A binder for this site on a bacterial phage tail sheath family protein faces a mixed chemical problem. The surface offers exposed strands with nonpolar side chains and backbone groups available for hydrogen bonding, but acidic and basic residues lie among and around them. Covering the nonpolar parts releases water, while covering a charge without supplying a partner costs energy. The binder here is a nanobody of 118 residues. All structures and binding effects described are computed, and none has been measured.

Target sequence: MRSGIDPSPSKSFMPMPPVEFVDTEQFLTFLKRAIDEDTQWVVFEPNNEVLWERVKDKIHSFLRAQWRASHLKGLTEDEAFTIVCDRSSMTQDDILNGRLICEIGVAPVRPAEFVIFRLLQNTADAQV

Starting nanobody: QVQLVESGGGLVRPGGSLRLSCAASGSTSRIFMMGWYRQAPGKQRELVARIVIDGSTAYADSVKGRFTISRDNAKNAVYLQMNSLKPEDTAVYYCNAIVFGPYGKNYWGQGTQVTVSS

Predicted complex (target, then binder):
Amino acid sequence: MRSGIDPSPSKSFMPMPPVEFVDTEQFLTFLKRAIDEDTQWVVFEPNNEVLWERVKDKIHSFLRAQWRASHLKGLTEDEAFTIVCDRSSMTQDDILNGRLICEIGVAPVRPAEFVIFRLLQNTADAQV
Amino acid sequence: QVQLVESGGGLVRPGGSLRLSCAASGSTSRIFMMGWYRQAPGKQRELVARIVIDGSTAYADSVKGRFTISRDNAKNAVYLQMNSLKPEDTAVYYCNAIVFGPYGKNYWGQGTQVTVSS
């Protein structure tokens, strides 16, 4: 159990290797957590194109910083990450029911070349 | 650059089945996700089903349980199995691919007509 390695509130086995060499799962967990936390404000917003652009901008800025810090591989941003948050990621039913969905792809430096995760947030529309 | 060619459309009676195919060519290793959209006369194009490269799928509520999207990586193809077809499924069906890039880049097929009628 990887979660059982660190027994403190943080974890019992604080890994000592450089953070870039821990493992891809820990990095992806960090990415997902950061993105989830930084997008909690969408709960107060209507689920529309204006919101989707704001969410994409927020996530884009974060992932670009990760790429510039060499946590994602690729000579250009095109190779490092993808963010889709529009009618390609959401059905009309998702939109009407206040489900905001982003499909996010990243290319971590190690060991996976290409990993996908999905952000799901409820918008104000979900309270109906 | 990705090119998409759809096939498998046609006329079918209510309750029947069709299988749509979409062959992708070009830079297919950069495809992030693929999907099927439909557009009925006088209506906006709508997402029917999509599949991400990790295999994750999603469906419009109106087709859940009746339609299945699938992918054959060896053939660079995506399929839409349509069962229990209804007249309201009548539309032009379009294949879509989104290529890896910060906001993705969309590619579309020419469309294939599906008509469900007695």

Numbering runs sequentially along each chain and follows no antibody convention. At the start, the binder's CDR1 and CDR2 loops lie against target strands around Val84, Glu103 and Ile116, CDR3 reaches toward the helix bearing Lys56 and His60, and the framework meets Ser88, Thr91 and Asp93. Each variant is made from, and compared with, the best design so far, called the parent. Edits always refer to the binder.

## Variant 1: Tyr103Phe

Tyr103, in CDR3, rests against the target's Lys56 and His60. With Tyr103Phe, computed binding goes up, and the variant becomes the parent. The phenylalanine keeps both contacts and also reaches target Ile83. The ring probably does the useful work here, and without a hydroxyl it may be easier to remove from water.

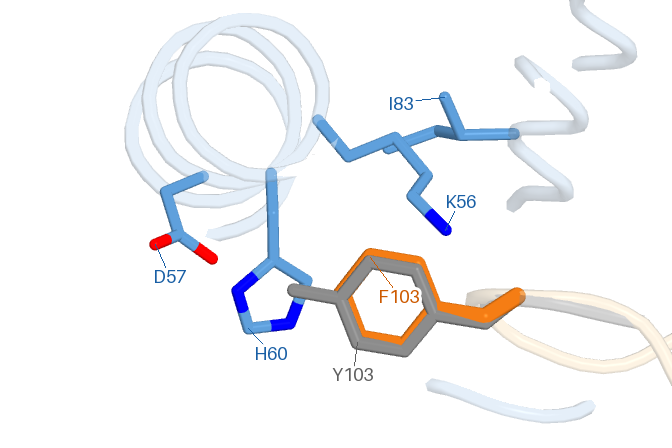
Tyr103Phe beside target Lys56, Asp57, His60 and Ile83, with the old side chain gray, the new one orange and target residues blue. In every panel, a dashed line is a polar contact in that particular model; the text goes by what most predictions agree on, which may be fewer bonds.

## Variant 2: Phe100Trp and Gly101Ala

In CDR3, Phe100 lies against target Thr82 and Phe114, while Gly101 makes a backbone hydrogen bond to Thr82. The pair of edits leaves the prediction about level, so the parent stays. Tryptophan adds contacts with target Phe81, Gly105 and Val106, and alanine preserves the hydrogen bond. Wider contact brings no evident gain, although one edit could be masking the other.

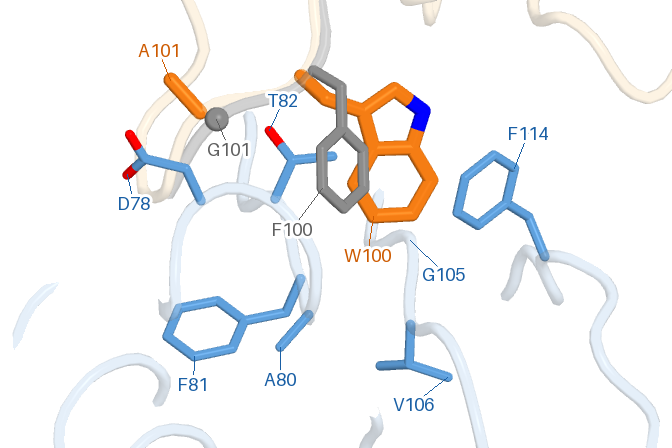
Phe100Trp and Gly101Ala with target Phe81, Thr82, Gly105, Val106 and Phe114.

## Variant 3: Asp54Pro and Phe103Asn

Asp54, in CDR2, touches target Ile116 and forms a salt bridge with Arg118. Phe103 contacts target Lys56, His60 and Ile83. This variant comes out far behind in the prediction and is dropped. Proline finds no lasting partner, asparagine only grazes Lys56 and Ile83, and the binder's Ile53 leaves Ile116. A few new contacts elsewhere apparently cannot make up for losing both a charge pair and a ring, whose separate costs are unknown.

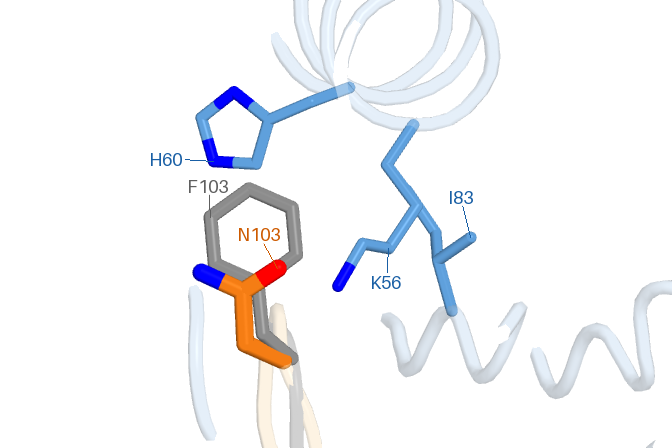
Phe103Asn near target Lys56, His60 and Ile83.

## Variant 4: Phe100Ile

The parent still has Phe100 against the target's Thr82 and Phe114. Isoleucine here is superior by the score, and the edit is carried forward. It retains only the contact with Phe114, so the contacts alone do not explain the gain. One possibility is that a smaller, β-branched residue, which favors an extended backbone, helps CDR3 settle along the target strand.

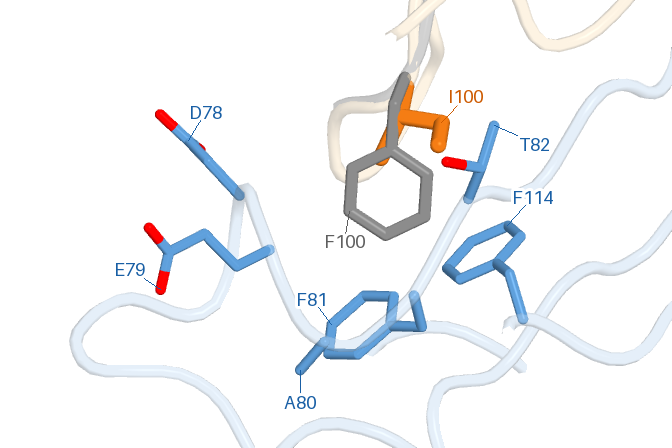
Phe100Ile with target Phe81, Thr82 and Phe114.

## Variant 5: Phe32Lys and Ile53Leu

Phe32, in CDR1, spreads over the target's Thr82, Val84, Glu103, Ile104, Gly105, Phe114 and Ile116. Ile53, in CDR2, also touches Ile116. Computed binding goes down sharply, and the parent is kept. The variant has no reliably predicted binding position. Putting a charge in place of a ring on this largely nonpolar patch is the likelier cause, but the milder leucine edit is not tested alone.

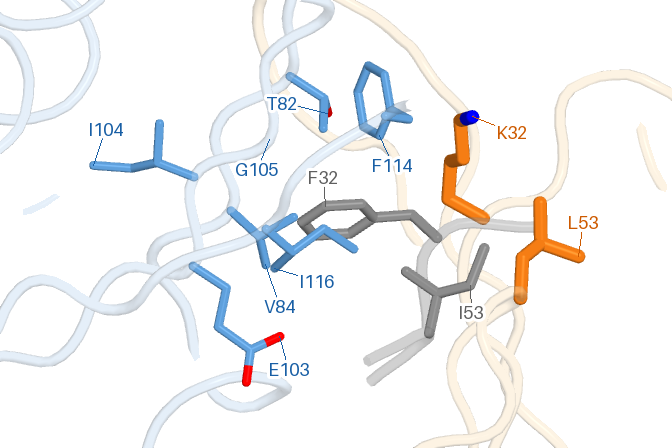
Phe32Lys and Ile53Leu at the target patch around Val84, Glu103, Phe114 and Ile116.

## Variant 6: Gly101Asn and Gly104Asp

Both glycines belong to CDR3: Gly101 hydrogen-bonds through its backbone to target Thr82, and Gly104 just brushes Thr82 and Ile83. The variant is greatly inferior by the score and is set aside. How it would sit on the target is uncertain. Glycine fits tight spaces and unusual backbone angles, so either new side chain might crowd or reshape the loop.

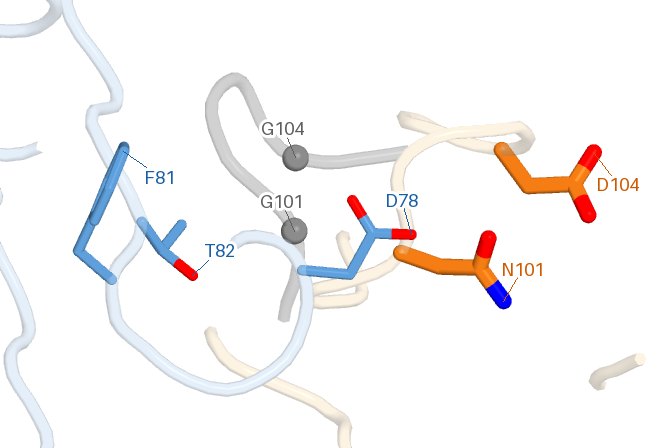
Gly101Asn and Gly104Asp, laid onto the parent's pose, near target Asp78, Phe81 and Thr82.

## Variant 7: Arg30Gln and Tyr59Gln

Arg30, in CDR1, has only glancing contact with target Asp78 and Glu79, as does Tyr59, in CDR2, with Thr91. Computed binding hardly moves, and neither edit is kept. Gln30 has no steady partner, and Gln59 still skims Thr91. Both positions seem peripheral, a reminder that an arginine near acidic residues need not contribute much.

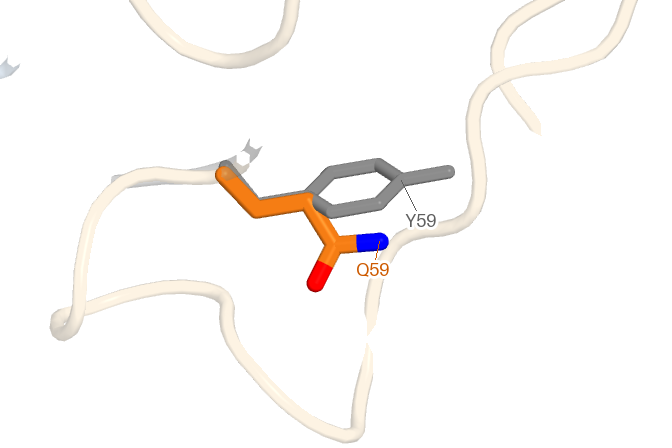
Tyr59Gln, with no target residue close enough to be drawn.

## Variant 8: Tyr59Lys and Phe103Glu

Tyr59 lies at the edge of target Thr91, and Phe103 sits against Lys56 and His60. The variant comes out behind in the prediction, leaving the parent in place. Lys59 remains marginal, while the new glutamate gives up both helix contacts and merely grazes target Ile83. Because position 59 appeared tolerant in variant 7, the lost ring is the stronger suspect. A nearby lysine on the target does not guarantee a salt bridge.

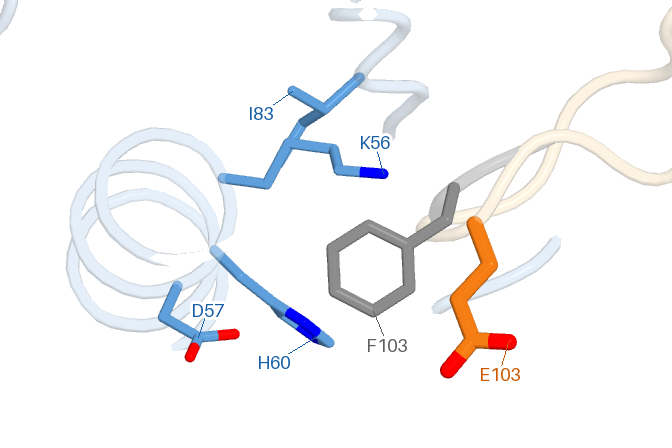
Phe103Glu with target Lys56, Asp57, His60 and Ile83.

## Variant 9: Gly101Ala and Pro102Ala

Gly101 holds its backbone hydrogen bond to target Thr82. Pro102 touches target Glu77, Asp78 and Phe81 and pairs backbone to backbone with Ile83. The two alanines come out ahead in the prediction, and this variant becomes the parent.

Both hydrogen bonds survive. Ala101 now touches Asp78, and Ala102 leaves Glu77 but keeps Phe81 and gains a backbone hydrogen bond to Asp78. Unlike proline, alanine has a backbone NH to donate, which may explain the new bond. The gain belongs to the pair, since neither edit is made alone.

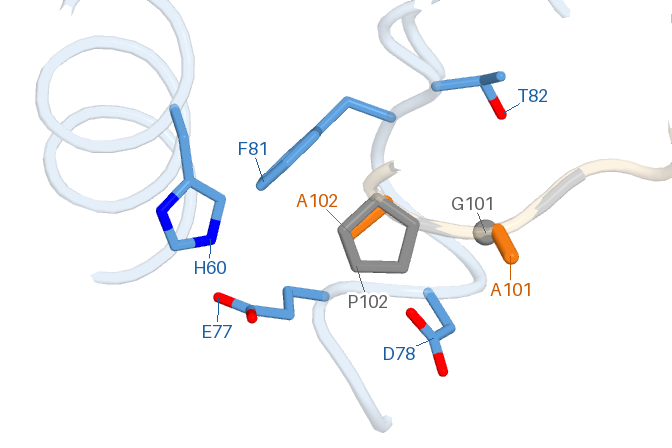
Gly101Ala and Pro102Ala beside target Glu77, Asp78, Phe81 and Thr82.

## Variant 10: Phe32Lys and Ala102Asn

Phe32 covers the target strands around Val84 and Ile116, while Ala102 touches target Phe81 and hydrogen-bonds to Asp78 and Ile83. By the score this variant is far inferior, and it is discarded. No convincing complex emerges. Phe32Lys has now accompanied large losses with different partner edits, which points to the ring's importance without isolating it.

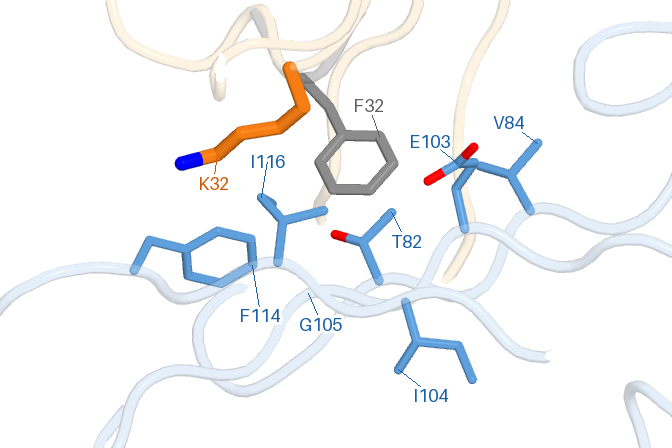
Phe32Lys, laid onto the parent's pose, among target Thr82, Val84, Glu103, Phe114 and Ile116.

## Variant 11: Arg50Asp

Arg50, in CDR2, forms a salt bridge with the target's Glu103 and lies close to the similarly charged Arg118. Reversing its charge sends computed binding steeply down, so arginine stays. The variant cannot be placed on the target with confidence. Aspartate presumably replaces attraction to Glu103 with repulsion, and any benefit near Arg118 fails to compensate.

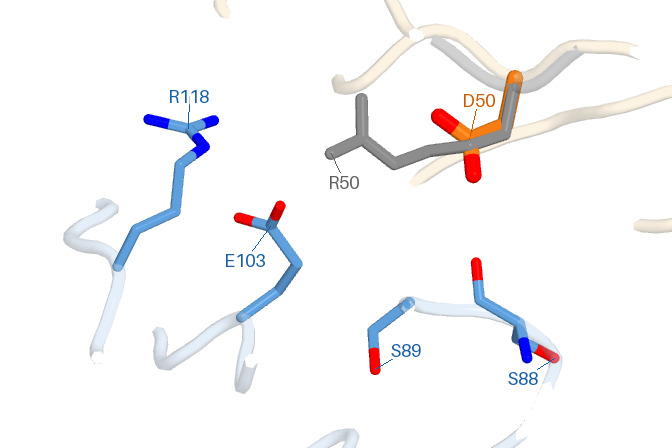
Arg50Asp, laid onto the parent's pose, with target Ser88, Ser89, Glu103 and Arg118.

## Variant 12: Ser56Ile

The binder's Ser56, in CDR2, hydrogen-bonds to target Arg118. With isoleucine the prediction is essentially unchanged, and the parent is retained. Ile56 leans against Arg118, which is no longer close to the binder's Arg50. Arginine has a hydrocarbon stem as well as a charged tip, so nonpolar contact may roughly substitute for the hydrogen bond.

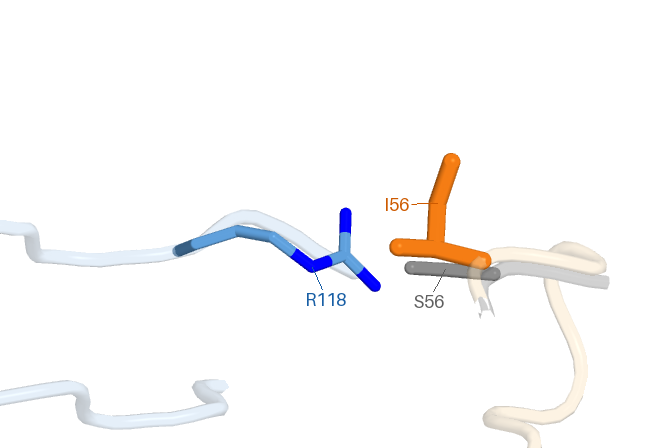
Ser56Ile next to target Arg118.

## Variant 13: Asp54Gly and Ala101Gln

Asp54 contacts target Ile116 and pairs with Arg118. Ala101 touches target Asp78 and hydrogen-bonds to Thr82. The variant falls far behind in the prediction and goes no further. Its position on the target is unresolved. Glycine cannot make the salt bridge, and glutamine may be too bulky where glycine and alanine fit; either could be responsible.

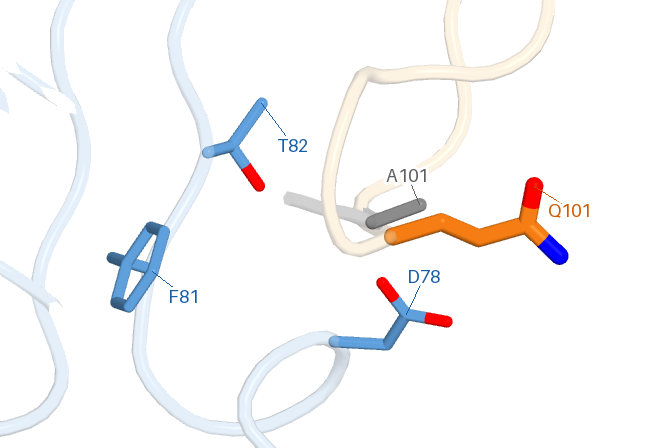
Ala101Gln, laid onto the parent's pose, near target Asp78, Phe81 and Thr82.

## Variant 14: Phe103Pro

Phe103 lies against the target helix at Lys56 and His60. Computed binding goes down with proline, and phenylalanine is kept. Pro103 loses the helix and only brushes target Thr82 and Ile83. Despite some new contacts nearby, the binder's Ala102 also loses its backbone bond to Ile83, and Val52 leaves Ile116. This single edit suggests that proline both lacks the ring's reach and distorts the adjoining backbone.

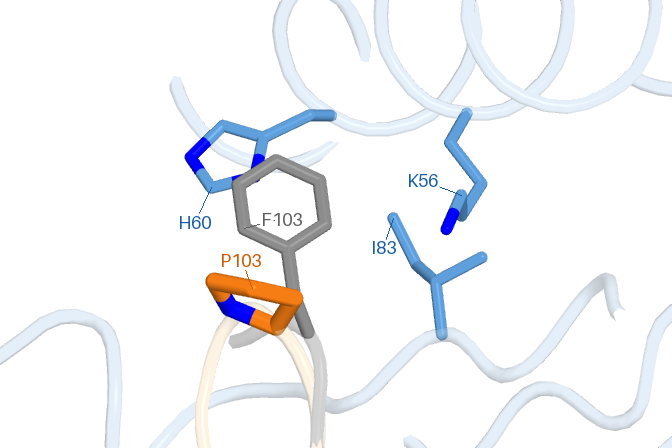
Phe103Pro with target Lys56, His60 and Ile83.

## Variant 15: Asn106Asp

The binder's Asn106, in CDR3, makes only faint contact with target Ser88. Aspartate is markedly inferior by the score and is not adopted. No dependable binding arrangement is predicted, and so slight an original contact does not explain the loss. The added charge may be poorly solvated, or the amide may help hold the loop's shape.

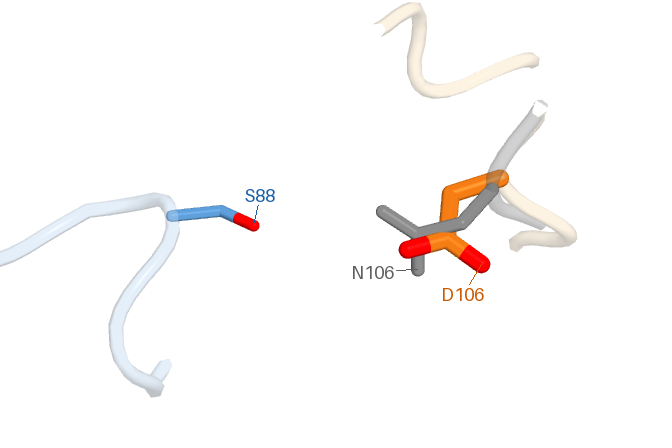
Asn106Asp, laid onto the parent's pose, beside target Ser88.

## Variant 16: Asp54Glu and Ala102Arg

Asp54 touches target Ile116 and pairs with Arg118, while Ala102 contacts target Asp78, Phe81 and Ile83. The variant about ties with the parent in the prediction and does not replace it. Arg102 keeps the backbone bonds, touches target His60 and adds salt bridges to Glu77 and Asp78, though it also approaches Arg64. Glu54 loses the salt bridge and scarcely reaches Ile116. Gains and losses may cancel, or these charge pairs may simply be worth little.

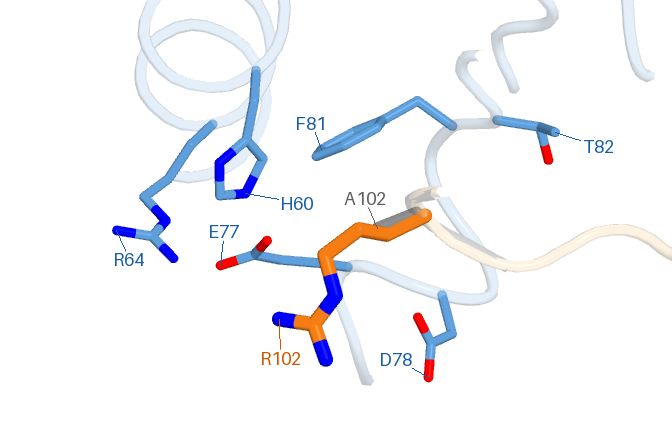
Ala102Arg among target His60, Arg64, Glu77, Asp78 and Phe81.

## Variant 17: Ile100Phe and Ala102Pro

Ile100 touches target Phe114, and Ala102 touches Phe81 while hydrogen-bonding to Asp78 and Ile83. Restoring both starting residues puts the variant behind in the prediction, so the parent stands. Phe100 spreads over target Glu79 through Thr82, Gly105, Val106 and Phe114, but Pro102 lacks the hydrogen bond to Asp78, and the binder's Phe32 loses Phe114. In line with variants 4 and 9, backbone fit seems to matter more here than breadth of contact.

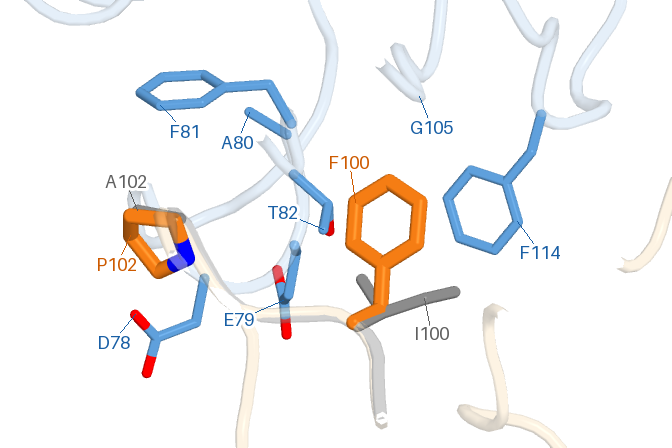
Ile100Phe and Ala102Pro with target Asp78, Glu79, Phe81, Thr82 and Phe114.

## Variant 18: Asp54Ser and Asn106Asp

Asp54 meets target Ile116 and Arg118, and Asn106 skims target Ser88. Computed binding drops a long way, and both edits are rejected. The prediction offers no trustworthy complex. Asn106Asp alone produced a large loss in variant 15, so this result says little about serine at position 54.

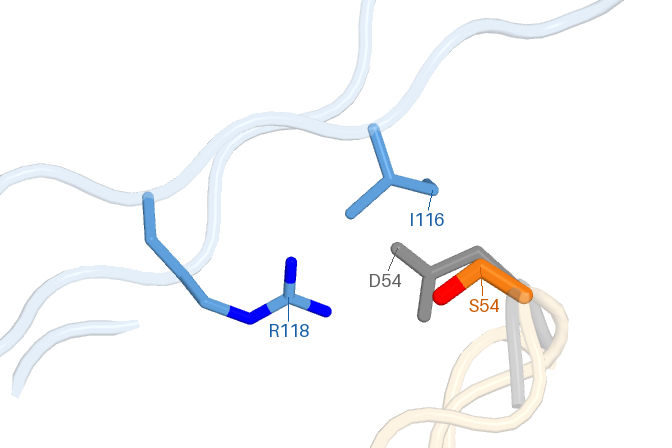
Asp54Ser, laid onto the parent's pose, near target Ile116 and Arg118.

## What the target wants

The best design overall is variant 9, which carries Phe100Ile, Gly101Ala, Pro102Ala and Tyr103Phe. It comes out far ahead of the start in the prediction, with a confidently modelled interface.

Final nanobody: QVQLVESGGGLVRPGGSLRLSCAASGSTSRIFMMGWYRQAPGKQRELVARIVIDGSTAYADSVKGRFTISRDNAKNAVYLQMNSLKPEDTAVYYCNAIVIAAFGKNYWGQGTQVTVSS

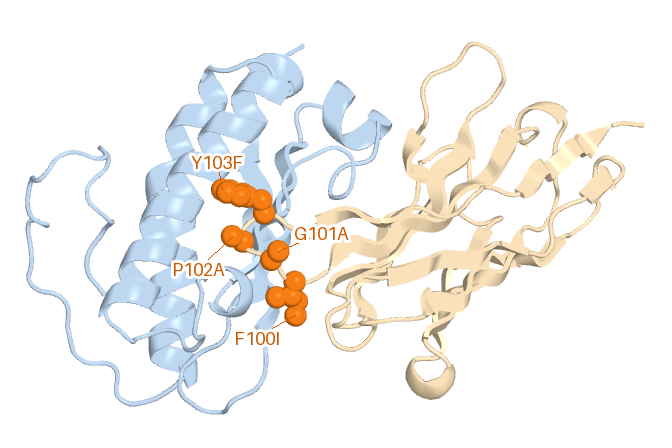
The whole final complex, with the target pale blue, the binder pale orange and the side chains that differ from the start as orange spheres.

The predictions favor keeping the binder's aromatic Phe32 on the strands around target Val84 and Ile116, and the positive Arg50 opposite target Glu103. Asp54, paired with target Arg118, is a prudent choice, although it is never edited alone and a variant with glutamate there holds level.

In CDR3, they favor isoleucine at position 100 against target Phe114, a small residue at 101, and an alanine at 102 whose backbone can bond to target Asp78 and Ile83. Arginine also appears tolerable at 102. Phenylalanine is the preferred residue at 103, against target Lys56 and His60. Binder positions 30, 56 and 59 seem more permissive.

The clearest things to avoid, by these predictions, are aspartate at binder positions 50 and 106 and proline at 103. Evidence from paired edits also argues against lysine at 32, asparagine or glutamate at 103, and side chains larger than alanine at 101. Adding contacts does not by itself raise computed binding at this site.